The starting design is a 65-residue minibinder that lays two helices across a mostly loop-built surface of O-acetyl-ADP-ribose deacetylase, a regulator of RNase III. Every structure and outcome here is a computed prediction, with no experiment behind it.

Target: MVDVTVTPEPVTELPDNTIFVFGSNKAGFHGGGAARYAHQHFGAEWGVGDGATGRCYAIDTMSGWEEMRAAVERFLAYAAEHPDLTFWVSRLGTGIAGYPVTEVASLFTHHGDNVVLPASFQTH

Starting design: QLPLRFKGPPKFRSAADYEAFAEANFDRAKRYVASGRMTRAQFNEWADRFHDIVRRPFDKLLKNQ

Co-folded model of the target and the binder:
Amino acid sequence: MVDVTVTPEPVTELPDNTIFVFGSNKAGFHGGGAARYAHQHFGAEWGVGDGATGRCYAIDTMSGWEEMRAAVERFLAYAAEHPDLTFWVSRLGTGIAGYPVTEVASLFTHHGDNVVLPASFQTH
Amino acid sequence: QLPLRFKGPPKFRSAADYEAFAEANFDRAKRYVASGRMTRAQFNEWADRFHDIVRRPFDKLLKNQ
């Protein structure tokens, strides 16, 4: 049985009713890393850098901090509206976008029970 | 068959250069779709080809670091 208290690193398969949440750019160029994998396997679409497509949800991490905060807020609202889905959040924003893990983790402090975070975003 | 072309990728100094190049070209391609000069299907085909072309020099950059 997979332990779902933390998002696996990496995510290569999704359980039923599970959505992969990944860091994107505004333009929806899914050329590498988690975004490339999501495009190849989970239905991320070229040109869509924000919101749900297929079995994934894109969060724009590349348009500045205030835009990223707003994008995470949109995601959390979306997740709250879909309590029958589970959302596996990747370590988004800490790679090419370059934000410190602690800053990004702070955006997820208040989330519903259906949002699963990677180990590095867990606050103690 | 594709109505939008791009010049070959520049030599990328960093992942940020790669992302900026790709975003600029995607922004232009998305404007073509919005204006009706490209269909969504044409955009997807263009994007696949664009990715194939630009990924190789970026992968080479990563290998040499």

The binder's Tyr18, Ala22, Phe26, Phe50 and His51 gather around target Phe29, while its Phe26, Phe43, Ala47 and His51 lie against target Trp46. From the first helix, Glu19 hydrogen-bonds to target Asn25, and Lys30 to the target backbone at Ala27 and Gly47. From the second, Arg40 and Asp48 hydrogen-bond to target Trp46, and Arg55 sits near target Arg36. All substitutions are in the binder, and each variant is built on and compared with the baseline, the best design so far.

## Variant 1

A15G+K30H ranks far worse, with no reliable pose. Histidine is probably too short to reproduce lysine's hydrogen bonds to the backbone of target Ala27 and Gly47. Ala15 only grazes target Ile96, but glycine there could also loosen the first helix.

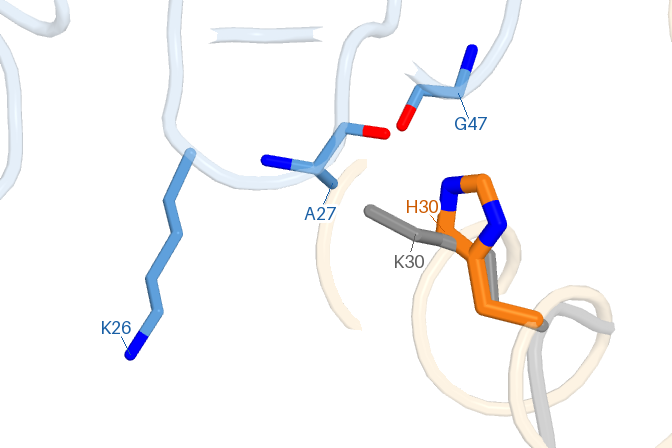
K30H by target Lys26, Ala27 and Gly47, overlaid on the earlier pose, with the old side chain gray, the new orange and target residues blue. These views use one predicted model apiece and draw its polar contacts as dashes; the text goes by what most predictions agree on, which may be fewer bonds.

## Variant 2

Y18W+N44G also ranks far worse, and its placement is uncertain. Tryptophan may be too bulky where tyrosine meets target Phe29. Asn44 hardly reaches target Trp46, so any cost of glycine more likely comes from helix flexibility.

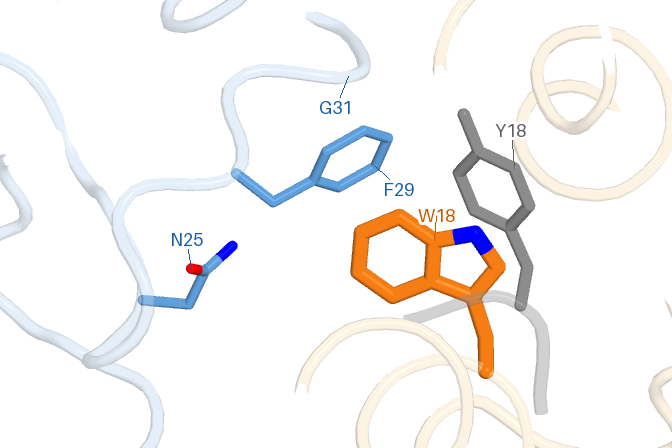
Y18W beside target Asn25, Phe29 and Gly31.

## Variant 3

With F43D+N44Q+R55M, the design ranks far worse and has no dependable pose. Methionine removes a positive charge near target Arg36, and position 44 is peripheral. The likelier trouble is aspartate, which replaces the ring covering target Trp46 and Gly47 with a charge that is costly to bury.

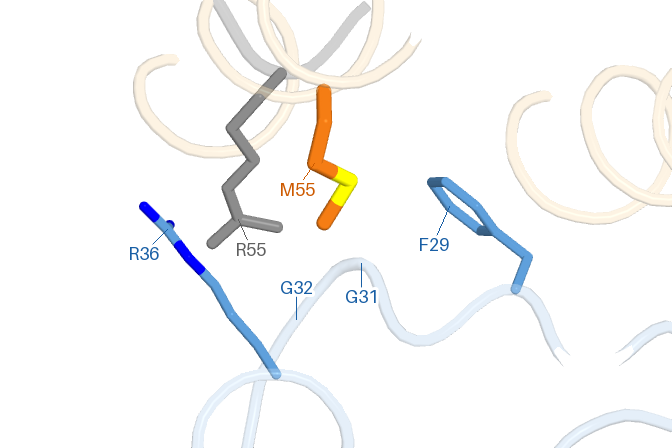
R55M near target Phe29, Gly31, Gly32 and Arg36, overlaid on the earlier pose.

## Variant 4

F26I+R55Q ranks far worse, again without a clear placement. Binder Phe26 spans target Ala27, Gly28, Phe29 and Trp46, and branched isoleucine probably cannot cover the same surface. Any relief from neutralizing position 55 fails to compensate.

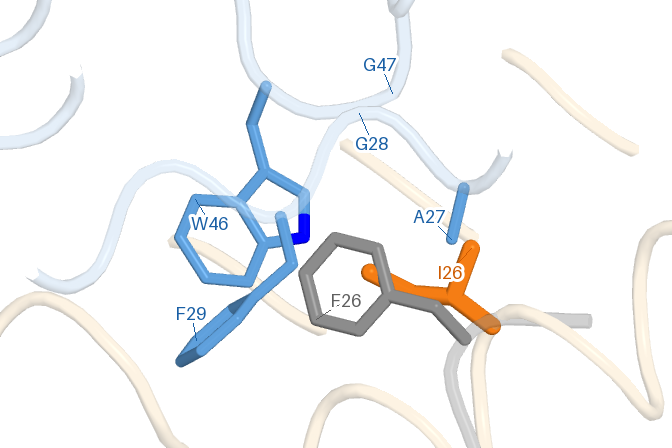
F26I among target Ala27, Gly28, Phe29, Trp46 and Gly47.

## Variant 5

Y18F+D48E ranks better and becomes the baseline. Phe18 still rests on target Phe29, so that contact needs no hydroxyl. Glu48, one carbon longer than aspartate, keeps the hydrogen bond to target Trp46, packs against it, and also hydrogen-bonds to target His39. That reach plausibly helps, though the substitutions are not tested separately.

Elsewhere, binder Glu23 forms a salt bridge with target Lys26, Val54 meets target Phe29, and Leu62 meets target Ile96. Binder Arg55 is no longer close to target Arg36, while Ala22 loses its packing on target Phe29, and Phe26 on target Gly28.

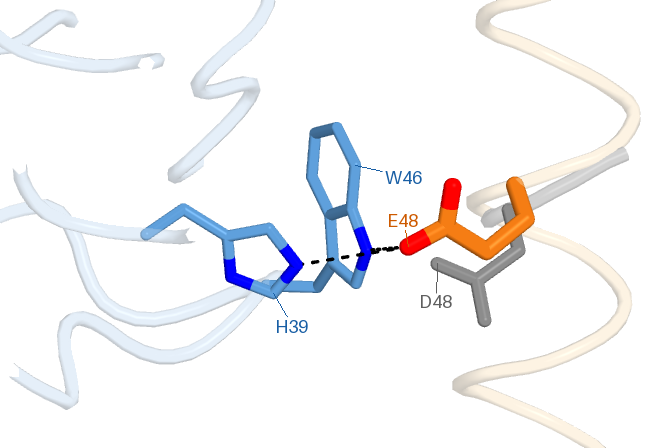
D48E with target His39 and Trp46.

## Variant 6

F18Y+A22L ranks far worse. The restored tyrosine still contacts target Phe29, and Leu22 presses on target Asn25 and Phe29, where alanine only brushed target Ala27. Yet binder His51 loses its packing on target Trp46. Leucine may wedge the surfaces apart, although reverting position 18 could contribute.

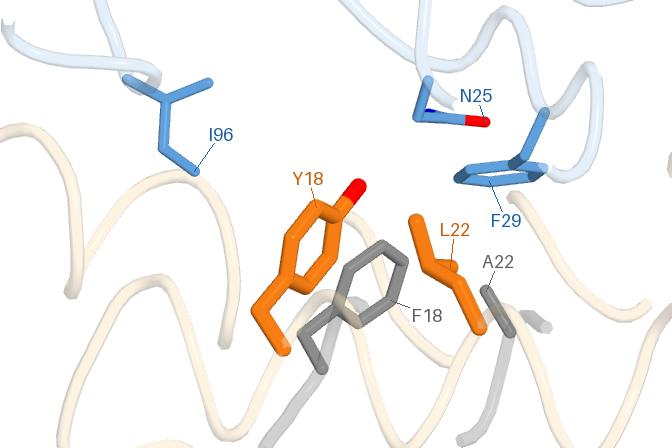
A22L and F18Y near target Asn25, Phe29 and Ile96.

## Variant 7

E19D+D52E+K60E ranks about level with the baseline and is not kept. Glu19 now lies against target Asn25 and Met62, which the shorter aspartate scarcely reaches, at no evident net cost. Positions 52 and 60 make no lasting target contact before or after.

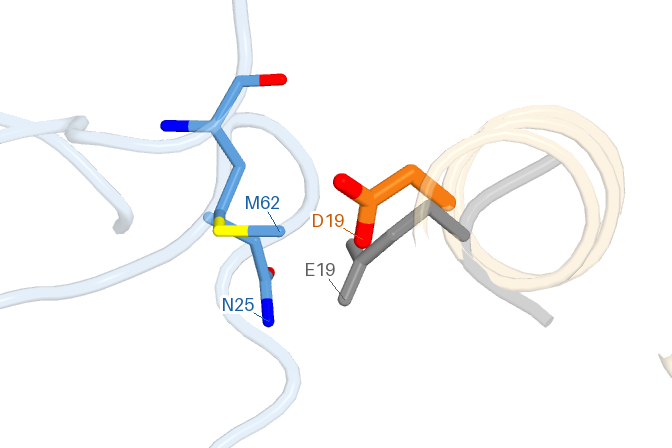
E19D beside target Asn25 and Met62.

## Variant 8

For E19D+L61F, the ranking is far worse. Asp19 only skims target Met62, while Phe61 gains packing on target Ile96 that leucine lacked. Since the previous variant tolerates Asp19, suspicion falls on Phe61, but the contacts do not explain the drop.

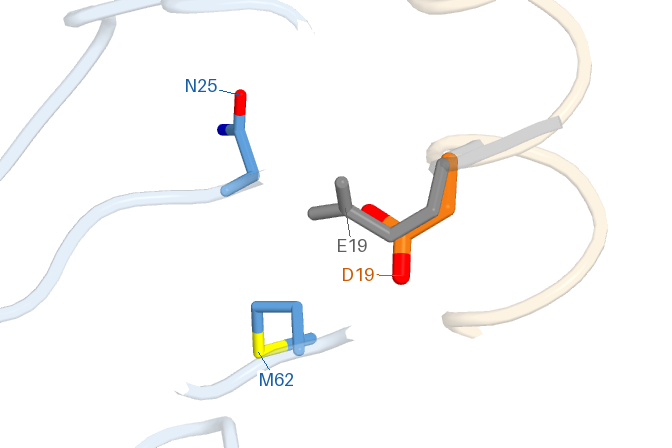
E19D with target Asn25 and Met62.

## Variant 9

E19K+K30L ranks far worse and yields no trustworthy pose. Leucine has no side-chain donor for the backbone of target Ala27 and Gly47, while Lys19 reverses the charge beside target Asn25 and Met62. Either could be responsible.

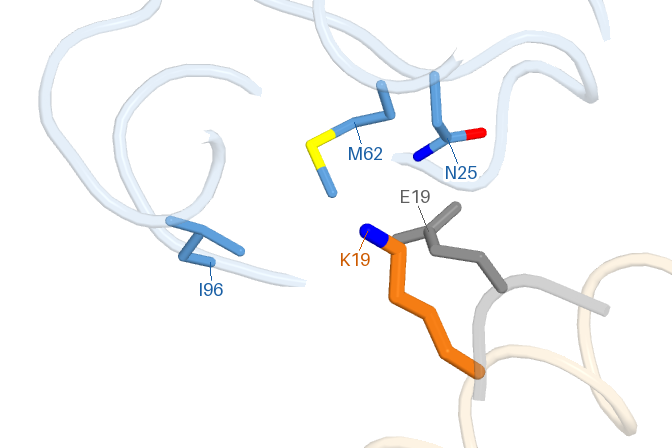
E19K near target Asn25, Met62 and Ile96.

## Variant 10

The combination E23K+R40Q+L62F ranks far worse, leaving the pose unresolved. Lys23 would turn the salt bridge with target Lys26 into a repulsion. Gln40 alters what is now a faint contact with target Trp46, and Phe62 adds bulk where leucine meets target Ile96.

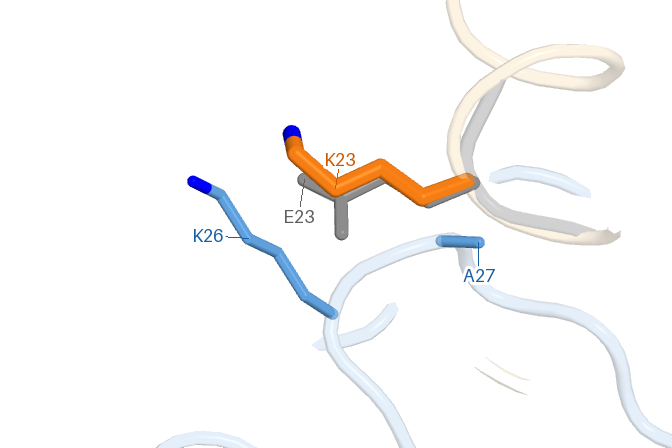
E23K by target Lys26 and Ala27, overlaid on the earlier pose.

## Variant 11

F18V+F43D+E48Q ranks far worse, with no credible placement. The rings against target Phe29 and Trp46 both give way to smaller side chains, probably leaving those residues poorly covered. Glutamine could still hydrogen-bond to target His39 and Trp46, but its own effect is hidden.

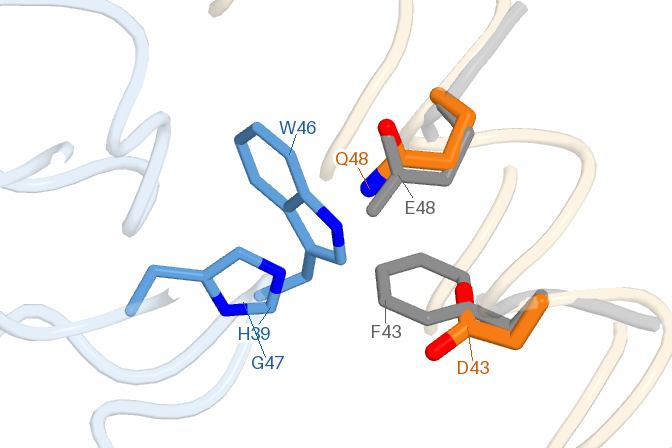
E48Q and F43D near target His39, Trp46 and Gly47, overlaid on the earlier pose.

## Variant 12

E23D+A47L+L62I looks chemically mild but ranks far worse, and no firm pose emerges. Leucine may not fit where alanine sits against target Trp46. Aspartate also shortens the reach toward target Lys26, and isoleucine changes the shape facing target Ile96.

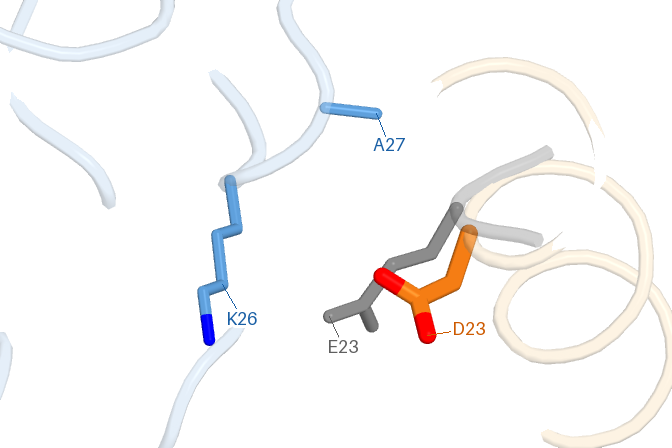
E23D by target Lys26 and Ala27, overlaid on the earlier pose.

## Variant 13

With K30F+A47Y, the design ranks far worse and cannot be placed reliably. Phenylalanine cannot supply lysine's hydrogen bonds to target Ala27 and Gly47, and tyrosine probably crowds target Trp46 in the space alanine occupied.

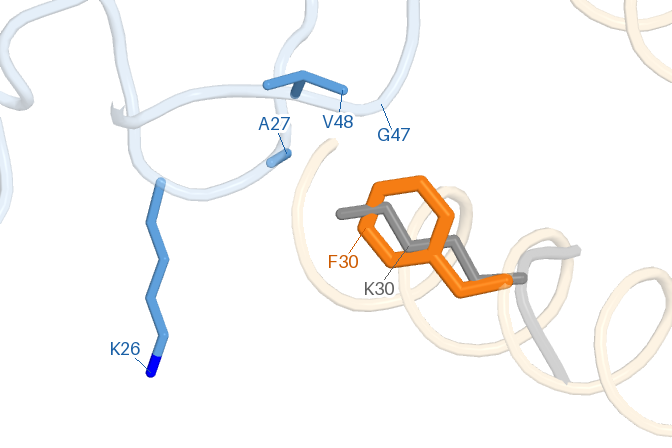
K30F near target Lys26, Ala27, Gly47 and Val48, overlaid on the earlier pose.

## Variant 14

F18K+A22E+F50W ranks far worse, its pose uncertain. All three positions lie around target Phe29. Two gain charges and the third a larger ring, which likely spoils a close, nonpolar enclosure.

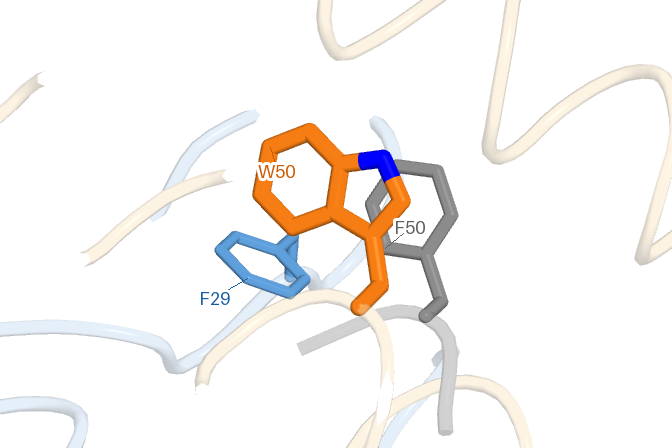
F50W beside target Phe29.

## Variant 15

F26N+N44S+V54F likewise ranks far worse, without a settled pose. Small, polar asparagine is a poor replacement for the ring bridging target Phe29 and Trp46. Phe54 may also crowd target Phe29 where valine fits, while Ser44 changes only a marginal contact.

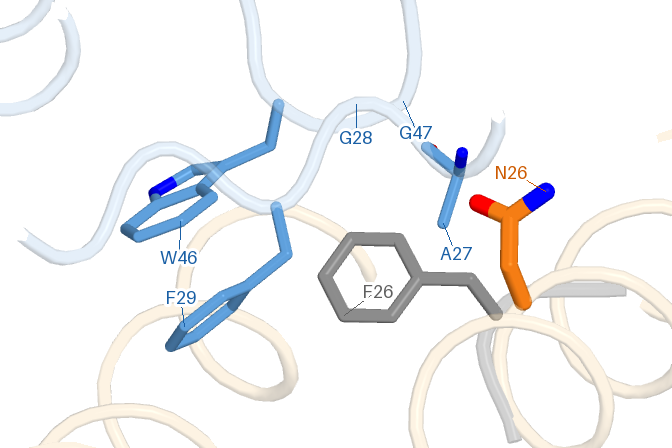
F26N among target Ala27, Gly28, Phe29, Trp46 and Gly47, overlaid on the earlier pose.

## Variant 16

A15L+E19S+F43D ranks far worse and gives no convincing placement. Leucine enlarges a side chain already against target Ile96, and serine offers less to target Asn25 and Met62. Every variant carrying F43D loses its pose, which suggests the ring matters, though it never changes alone.

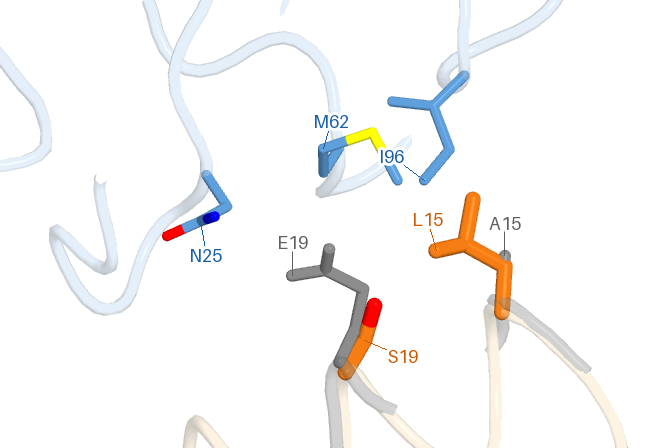
E19S and A15L near target Asn25, Met62 and Ile96, overlaid on the earlier pose.

## Variant 17

For F18W+K30R+V54Y, the ranking is far worse and the pose doubtful. Two enlarged side chains would compete for room at target Phe29. Arginine keeps the charge at position 30, but its broad tip may not match lysine's fit to the target backbone.

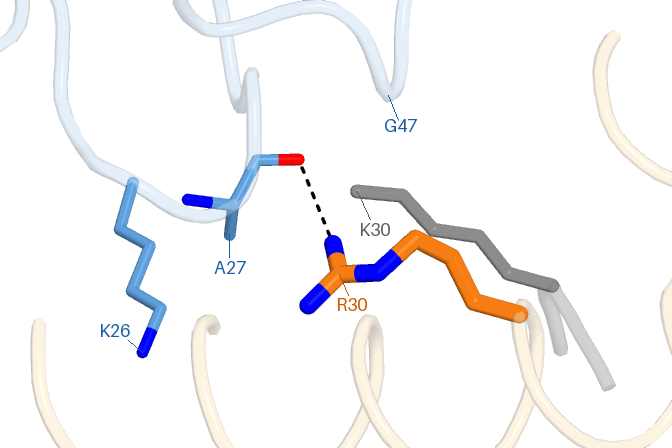
K30R beside target Lys26, Ala27 and Gly47.

## Variant 18

E19D+A22G+D52E ranks far better and becomes the baseline. Asp19 hydrogen-bonds to target Asn25 and packs on it and Ile96, in place of glutamate's packing on Asn25 and Met62. Gly22 just grazes target Phe29, and Glu52 stays out of steady contact. Binder Phe18 gains target Gly31, and Glu23 settles against target Asn25 and Ala27. The salt bridge to target Lys26 disappears, as does binder Leu62's contact with target Ile96.

Variant 7 shares E19D and D52E without improving, so glycine may be letting the helix sit closer, which fits the poor showing of larger residues there. However, that variant also carries K60E, so the comparison does not isolate A22G.

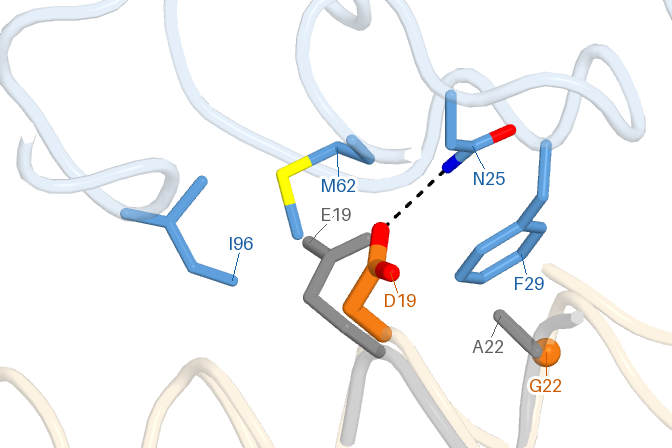
E19D and A22G near target Asn25, Phe29, Met62 and Ile96, with the old binder overlaid on the new pose.

## What the target wants

Variant 18 is the best design overall. Carrying Y18F+E19D+A22G+D48E+D52E, it ranks far better than the start and has a confidently predicted interface.

Final design: QLPLRFKGPPKFRSAADFDAFGEANFDRAKRYVASGRMTRAQFNEWAERFHEIVRRPFDKLLKNQ

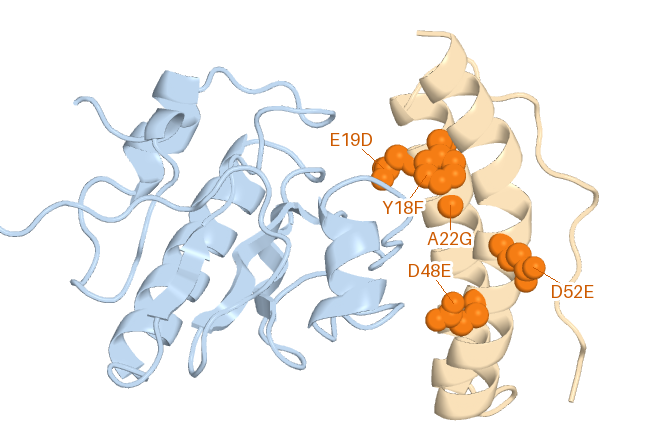
The final complex, target pale blue and binder pale orange, with side chains that differ from the start as orange spheres.

The predictions favor close nonpolar packing around target Phe29 and Trp46. Binder Phe18, Phe50 and Val54 enclose the first, Phe43 and Ala47 cover the second, and Phe26 and His51 touch both. Small side chains appear to suit positions 15, 22 and 47.

Around this core, the favored polar residues have the reach to meet specific partners: Asp19 for target Asn25, Lys30 for the target backbone at Ala27 and Gly47, and Glu48 for target His39 and Trp46. In the final model, binder Glu23 hydrogen-bonds to the backbone of target Ala27, and Arg40 and Asp59 form salt bridges with target Glu45 and Arg36, respectively.

Because the substitutions come in groups, the cautions for individual positions remain inferences. The predictions argue against replacing Lys30, trading core rings for small or charged residues, and adding bulk beside target Phe29 or Trp46, even when that bulk makes new contacts.